The target was SecB, a preprotein translocase subunit from Peptococcus. Its site comprised a strand, neighbouring loops and a short stretch of helix, and the binder was a nanobody. All structures and outcomes here were computed, and none was confirmed by experiment.

The target sequence was MAGIEFHNYHLNEISYIRNNNFDPSEGTITLDIKPSVDLKYNDKSKEDKALVNFDLILGSLEDPKAAFQVVLKMTAHFSYNKDESDGRSFEQYLLENATAILYSYMRPMVSDIIMRANEFPNYILPVLNVTALLEEGNKE

The starting nanobody was QVQLQESGGGLVQPGGSLRLSCAASGDTSNLDTMGWYRQSPGKQRELVATIDTGNFAIHVYSVKGRFTISRENAKNAWYLQMNSLKPEDTGVYYCHAVDDDGVESWGQGTQVTVSS

The two are predicted to dock like this:
């Protein structure tokens, strides 16, 4: 039994834009990856239900080493199983476990998008500790 | 079985540069993805950059424009060029590899300290 229950998700945005500034002479395609998370609770207790807005930006439209930019924006619905909690809060579960679940959906979506653009070989995003990346992003 | 060895860490002032190197030995013919992770004191190990055999390189946003991963196929080696270093970059840097079967290998880590 998990301390959170994942109900469903939907996409708010799925986009691929080719970077006109890209310089193909490099041979290596360099892409920055930036996840972001926003949490919306249904009540002030923050112990019942939440929406997780998880956005992923891959690449750039400015960097000549980036071939493209992919944007995925997703909203997912979770509920807290406080009785099944191991001492962790709902927010901890959302920032740690929910983001890992949602990133696992985004990995194949990114691969499909890049493949459909039909310019580059198949690519699979690496496994990430998304929580750690979010902490760094908040400091900047 | 793959063995990874890091080098190039050290103490540097803010704004300085370091170049980390990872050398792979053993059964290296099936390596698919090579990378660098770091662990700051009191934090979890996190990705810094990866590069794969398809020449896609990913860098995390916090190192954008400052760090560059590269690879040298003939030497079974990959590198992390770290410029404009900040105190926040302090940590143990680990090289990492994943083969075609998804088997991970890790180096022992090299310390990078950025201190004024």
């Amino acid at each position: 039994m998990a301390g959170i229950e994942f109900h469903n998700y939907h996409l708010n945005e799925i986009s691929y834009i080719r970077n006109n500034n890209f310089d193909p002479s490099e041979g290596t395609i360099t892409l920055d990856i930036k996840p972001s998370v926003d949490l919306k609770y249904n009540d002030k207790s923050k112990e019942d239900k939440a929406l997780v807005n998880f956005d992923l930006i891959l690449g750039s439209l400015e960097d000549p080493k980036a071939a493209f930019q992919v944007v995925l924006k997703m909203t997912a619905h979770f509920s807290y199983n406080k009785d099944e909690s191991d001492g962790r809060s709902f927010e901890q579960y959302l920032l740690e476990n929910a983001t890992a679940i949602l990133y696992s959906y985004m990995r194949p979506m990114v691969s499909d998008i890049i493949m459909r653009a039909n310019e580059f070989p198949n690519y699979i995003l690496p496994v990430l500790n998304v929580t750690a990346l979010l902490e760094e992003g908040n400091k900047e | 079985q793959v063995q990874l060895q890091e080098s190039g860490g050290g103490l540097v002032q803010p704004g300085g540069s370091l170049r980390l190197s990872c050398a792979a030995s053993g059964d290296t013919s099936n390596l698919d993805t090579m990378g660098w992770y770091r662990q700051s004191p009191g934090k979890q190990r996190e990705l810094v950059a990866t590069i794969d055999t398809g020449n896609f390189a990913i860098h995390v946003y916090s190192v954008k424009g400052r760090f560059t991963i590269s690879r040298e196929n003939a030497k079974n080696a990959w590198y992390l060029q770290m410029n404009s270093l900040k105190p926040e970059d302090t940590g143990v840097y680990y090289c990492h590899a994943v083969d075609d079967d998804g088997v991970e290998s890790w180096g022992q880590g090299t310390q990078v300290t950025v201190s004024s």

Numbering ran sequentially along each chain, without an antibody scheme. The nanobody's CDR2 and adjoining framework lay along the target's strand from I29 to K34, and also met its loop from P121 to N129 and the helix around L133. Each variant was compared with the parent, the best design up to that point. Substitutions were always in the binder, and the residues they touched were the target's.

We began with A57Y in CDR2, where alanine's backbone hydrogen-bonded to the target's I29 and L31. The variant was predicted to underperform the parent by a wide margin. It had no reliable placement on the target. Backbone pairing holds two strands close together, and a large ring may have been hard to accommodate there.

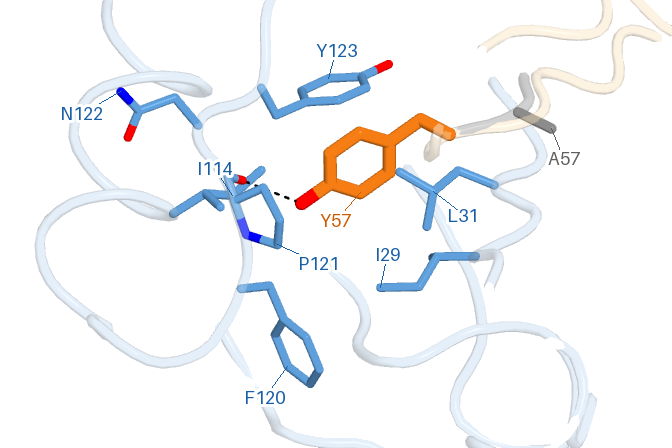
A57Y is shown near the target's I29, L31 and Y123, with the old side chain gray, the new one orange and target residues blue. Only one of the repeated predictions is pictured each time, with dashes for its possible hydrogen bonds; the text goes by what most predictions agree on, which may be fewer bonds.

Next came T50V with A57P, both in CDR2. T50 rested against the target's P126, and A57 paired with its strand. With these substitutions, the nanobody was expected to bind much less strongly, and no convincing complex emerged. Proline lacks the amide hydrogen that strand pairing needs, which made it the likelier cause, though neither change was isolated.

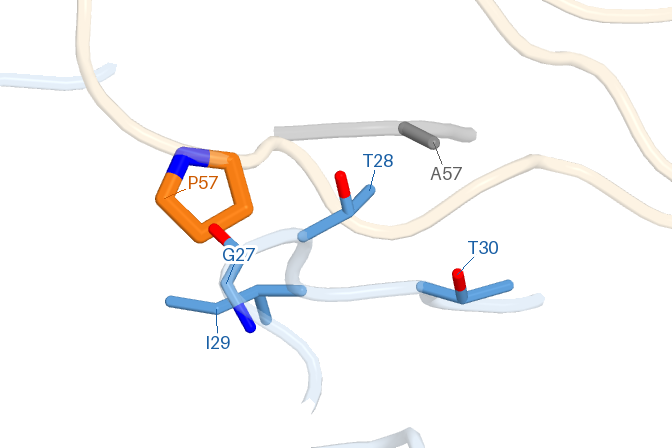
A57P, laid onto the parent's pose, is shown with the target's G27 to T30.

N55H, I58F and H59K then changed CDR2 together. N55 made a backbone hydrogen bond to I29, I58 touched I33 and Y123, and H59 paired through its backbone with L31 and I33. The set made a far poorer predicted binder. Its position on the target was uncertain, so crowding by phenylalanine and disturbed pairing were only possibilities.

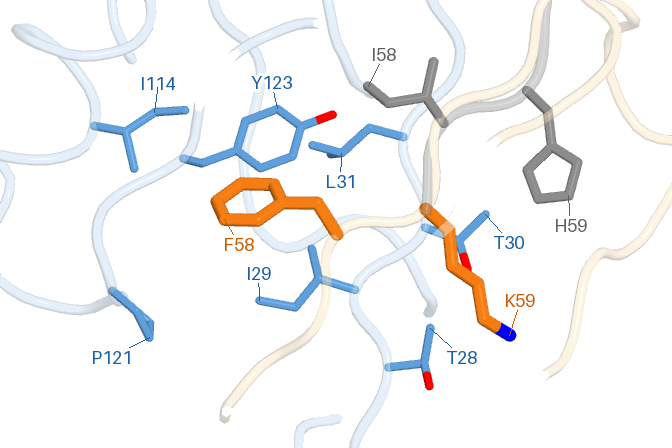
I58F and H59K, laid onto the parent's pose, are shown near the target's I29, L31 and Y123.

Another variant combined F56G, I58P and H59Y. In CDR2, F56 nestled among the target's I29, L31, F68, F120 and Y123, while I58 met I33 and Y123 and H59 paired with the strand. It underperformed the parent in the prediction, and its pose changed. G56 made no lasting contact, and P58 moved to G27 and T28, with a backbone bond to I29. Y59 touched I29, L31, F68, P121 and Y123 and hydrogen-bonded to the P121 backbone. Tyrosine had apparently taken over the hydrophobic patch that F56 vacated, shifting the strand pairing.

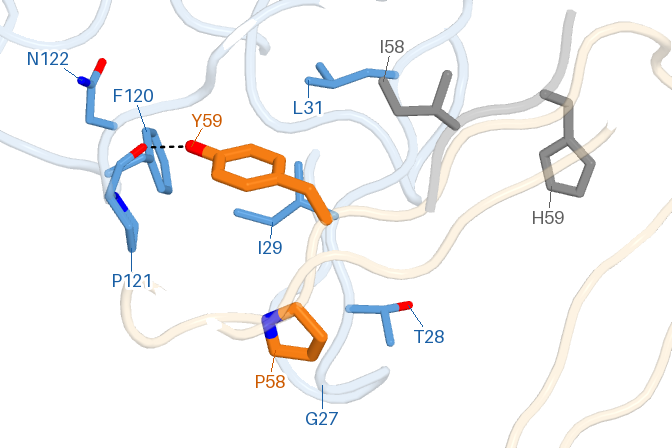
H59Y and I58P are shown near the target's T28, I29, L31 and P121, with the old binder laid onto the new pose.

A57W and H59D replaced residues whose backbones bonded to the target's strand, from I29 to I33. Modelled binding was much weaker, with no dependable pose. Tryptophan may have posed the same problem as tyrosine at 57, and aspartate may have been repelled by the target's D32.

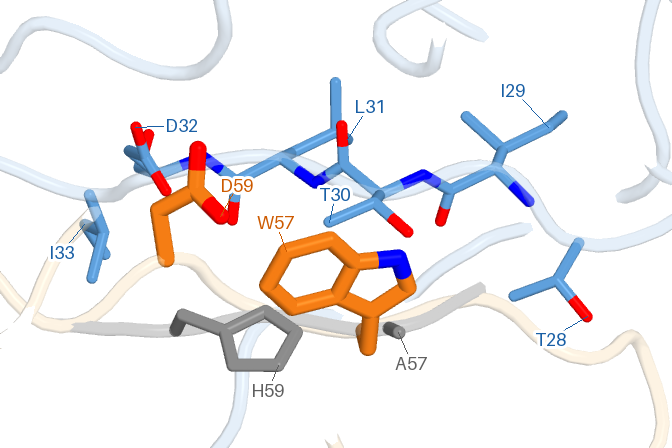
A57W and H59D, laid onto the parent's pose, are shown along the target's T28 to I33.

We then came to T50I, I51L and F56R, all in CDR2. T50 touched P126, I51 grazed T28, and F56 occupied the hydrophobic patch. Together they made a poorer predicted binder. I50 and L51 kept the old contacts, while R56 lay against L31 and Y123 and hydrogen-bonded to the backbones of P121 and N122. The binder's H59 and Y61 lost their pairing with L31 and I33, despite new contacts nearby. Arginine's polar bonds probably did not repay the lost packing and pairing.

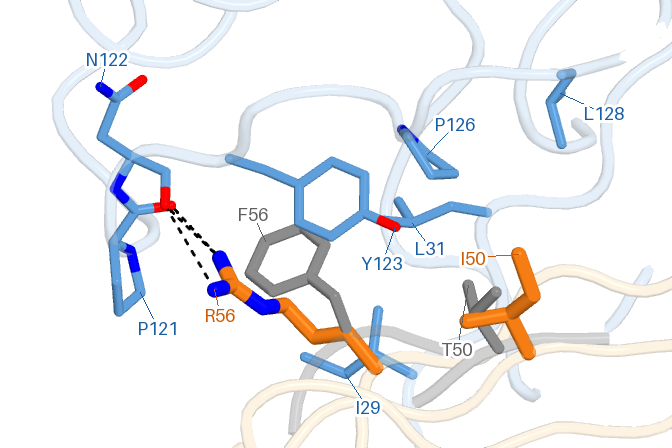
F56R and T50I are shown with the target's L31, P121, N122, Y123 and P126.

T50I also appeared with F56D, again changing the residues against P126 and the hydrophobic patch. This pair was computed to fall far below the parent, and it found no trustworthy placement. The likely reason was the cost of burying a carboxylate among nonpolar side chains.

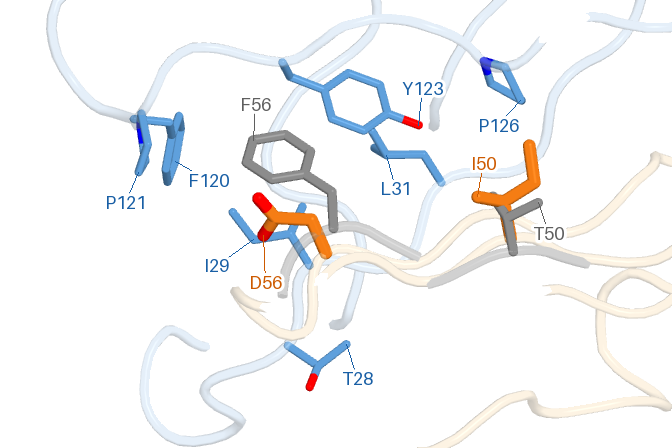
F56D and T50I, laid onto the parent's pose, are shown near the target's L31, F120, Y123 and P126.

G54D changed a CDR2 glycine that had no consistent contact with the target. The variant was expected to bind about as strongly as the parent, which stayed in place. D54 touched P121, and the binder's F56 and I58 gained contacts, but H59 lost its backbone bond to L31. Gains and losses may have cancelled.

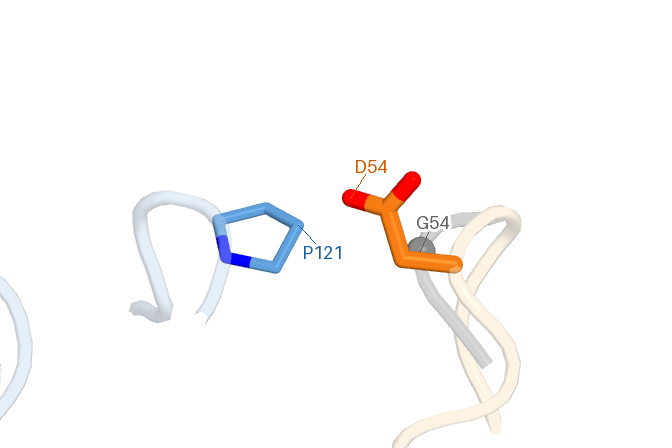
G54D is shown beside the target's P121.

D52V, N55S and A57G followed in CDR2. D52 lay against Y123, while N55 and A57 paired with the target's strand. The result was a much poorer predicted binder, without a credible pose. Glycine may have made the pairing segment too flexible, although either of the other changes could have contributed.

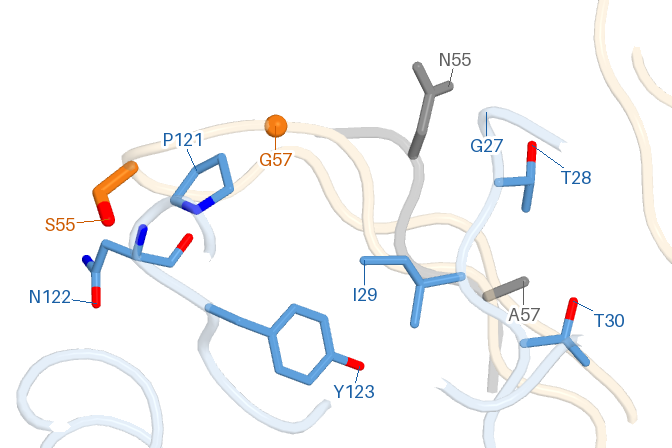
A57G and N55S, laid onto the parent's pose, are shown near the target's T28, I29, T30 and Y123.

The next variant joined D32K to T50I. The binder's D32, in CDR1, had no regular contact, and T50 touched P126. The pair was predicted to outperform the parent and became the new parent. K32 still made no lasting contact, and I50 remained on P126. The binder's N55, F56 and I58 gained contacts with G27, P121 and P126 respectively, while contacts with N129, F68 and the L31 backbone lapsed. Isoleucine may have suited the nonpolar proline ring, and lysine the target's overall negative charge, but their contributions could not be separated.

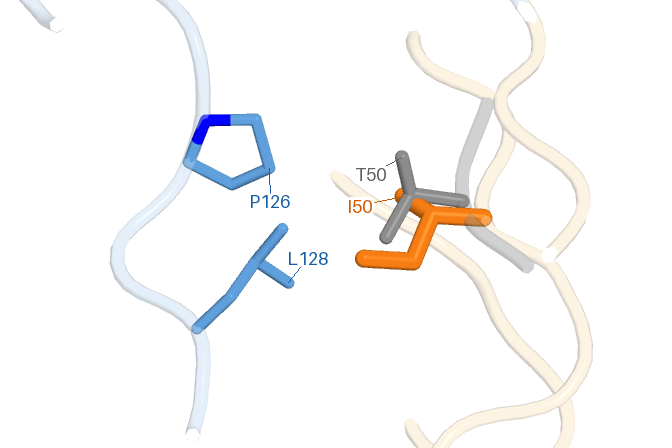
T50I is shown with the target's P126 and L128.

I58V shortened a side chain that now touched L31, I33 and P126. With this substitution, the nanobody was expected to bind less strongly. V58 reached only I33, while the binder's F56 exchanged P121 for F68 and F120. Valine was plausibly too short to fill the space between the target's strand and loop.

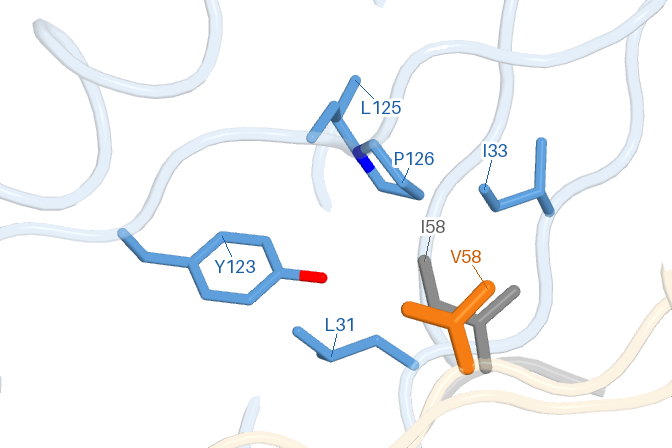
I58V is shown among the target's L31, I33, Y123 and P126.

I58L changed the shape of that same side chain against L31, I33 and P126, while keeping its size. It made a better predicted binder and was carried forward. The binder's L58 touched only I33, as valine had, and F56 regained F68. The contacts therefore did not explain the gain, though leucine's branching may have fitted better.

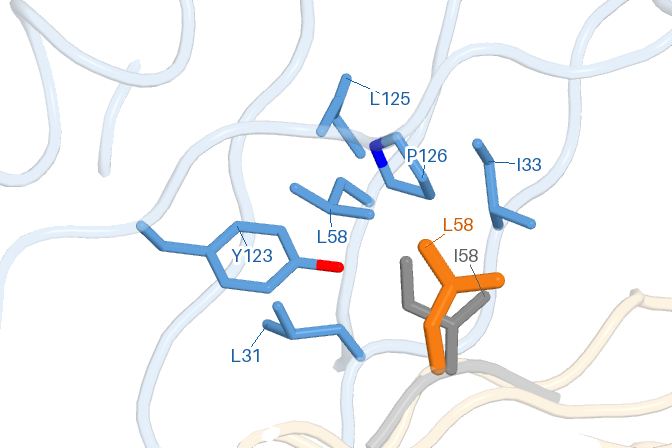
I58L is shown among the target's L31, I33, L125 and P126.

D52E and L58M came next, where the binder's D52 only brushed Y123 and its L58 touched I33. The pair was computed to underperform the parent severely. Yet E52 settled against Y123, M58 reached L31, I33, Y123 and P126, and the binder's H59 and K64 added contacts with the target's D32. These gains left the decline unexplained, and showed that touching more of the target did not ensure a better prediction.

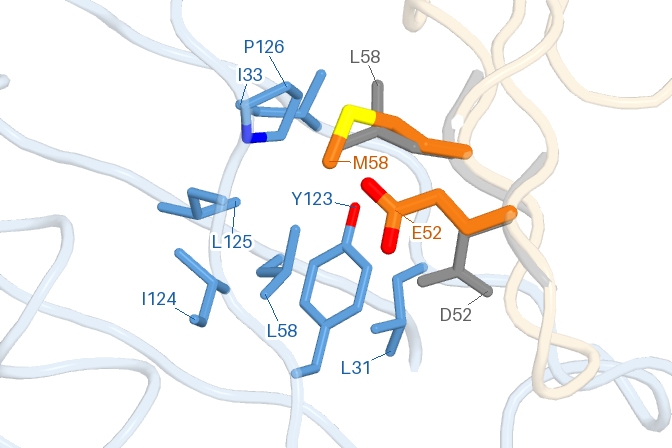
L58M and D52E are shown near the target's L31, I33, Y123 and P126.

F56V, A57L and L58V altered consecutive residues. F56 touched I29, L31, F68, P121 and Y123, A57 paired with the strand, and the binder's L58 met I33. Predicted binding was far weaker. V56 retained only L31 and Y123, while V58 touched L31, I33 and Y123. L57 kept the backbone bonds and added contact with T28 and T30. The binder's H59 lost its hydrogen bond to the target's D32, though K64 gained salt bridges. The valines may have underfilled the hydrophobic surface, and leucine at 57 may also have been costly.

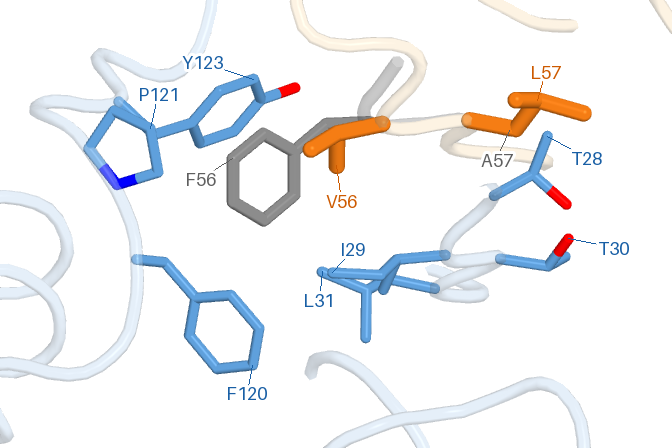
F56V and A57L are shown with the target's T28 to L31 and Y123.

I50Y was combined with H59D. I50 rested on P126, and H59 both paired with the strand and hydrogen-bonded to the target's D32. The combination made a far poorer predicted binder, with no reliable pose. Aspartate again brought a negative charge near the target's D32, and tyrosine may have been too bulky beside P126.

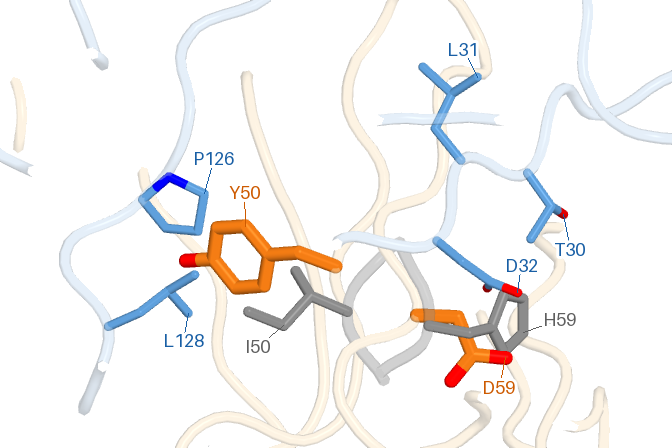
H59D and I50Y, laid onto the parent's pose, are shown near the target's L31, D32, P126 and L128.

S29N in CDR1 then accompanied G54D and F56I. The binder's S29 and G54 had no consistent contacts, while F56 sat in the hydrophobic patch. The set outperformed the parent in the prediction, and all three substitutions were kept. N29 made no lasting contact, D54 touched P121, and I56 lay against I29, P121 and Y123. The binder's L58 extended to L31 and P126, while H59 lost its bond to the target's D32. Isoleucine may have let its neighbour pack more closely. G54D alone had been neutral in an earlier parent, but no single change could be credited here.

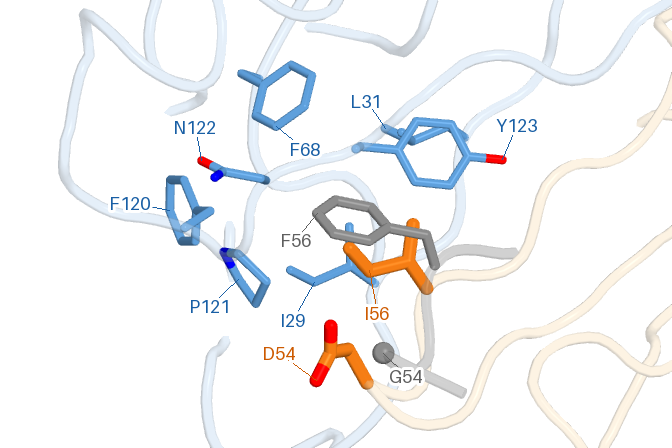
F56I and G54D are shown with the target's I29, L31, P121 and Y123.

I50L and I56K replaced the isoleucines touching P126 and the patch of I29, P121 and Y123. The nanobody was expected to bind much less strongly, and no convincing complex emerged. Lysine probably suffered from placing a charge on a nonpolar surface, as arginine and aspartate may have, though leucine's share was unknown.

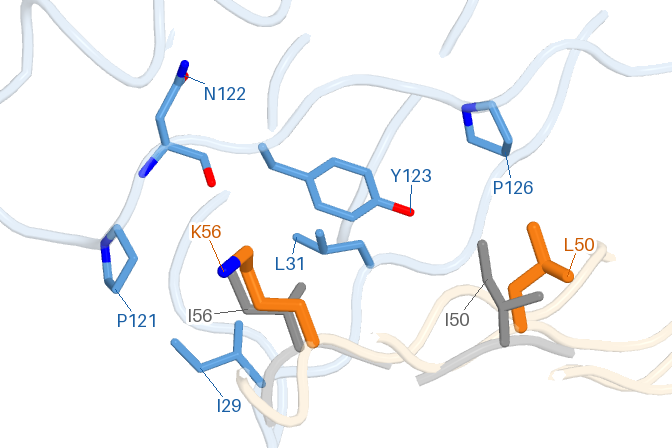
I56K and I50L, laid onto the parent's pose, are shown near the target's I29, P121, Y123 and P126.

The best design therefore carried S29N, D32K, T50I, G54D, F56I and I58L. It was predicted to bind far better than the starting nanobody, with a confidently modelled interface.

Its sequence was QVQLQESGGGLVQPGGSLRLSCAASGDTNNLKTMGWYRQSPGKQRELVAIIDTDNIALHVYSVKGRFTISRENAKNAWYLQMNSLKPEDTGVYYCHAVDDDGVESWGQGTQVTVSS

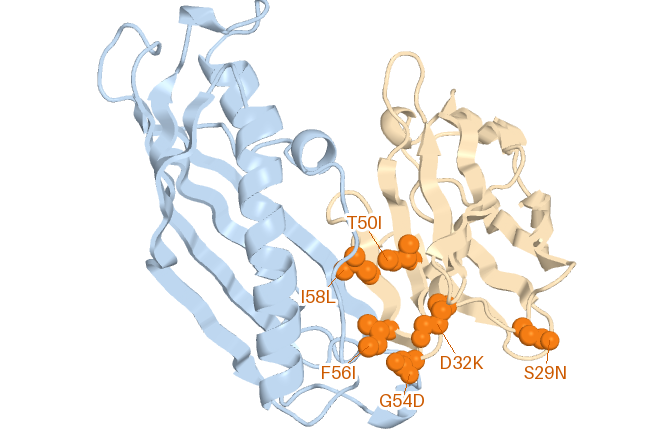
The final complex is shown with the target pale blue, the binder pale orange and the side chains that differ from the start as orange spheres.

The predictions favored a binder that paired along the target's strand, with the backbones of N55, A57, H59 and Y61 bonding to I29, L31 and I33. Beside that pairing they favored medium-sized hydrophobic side chains: isoleucine at 50 against P126, isoleucine at 56 against I29, P121 and Y123, and leucine at 58 against L31, I33, L125 and P126. Only the leucine's benefit was isolated. In the framework, L47 and V60 extended the nonpolar contact to the target's L128 and L133, and Q44 hydrogen-bonded to N129.

The predictions also favored keeping alanine at 57 and histidine at 59, since every variant replacing either fared worse, although most carried other changes too. By the same evidence, the things to avoid were charge or a very small side chain at 56, valine at 58, an acid at 59 near the target's D32, and proline within the pairing segment.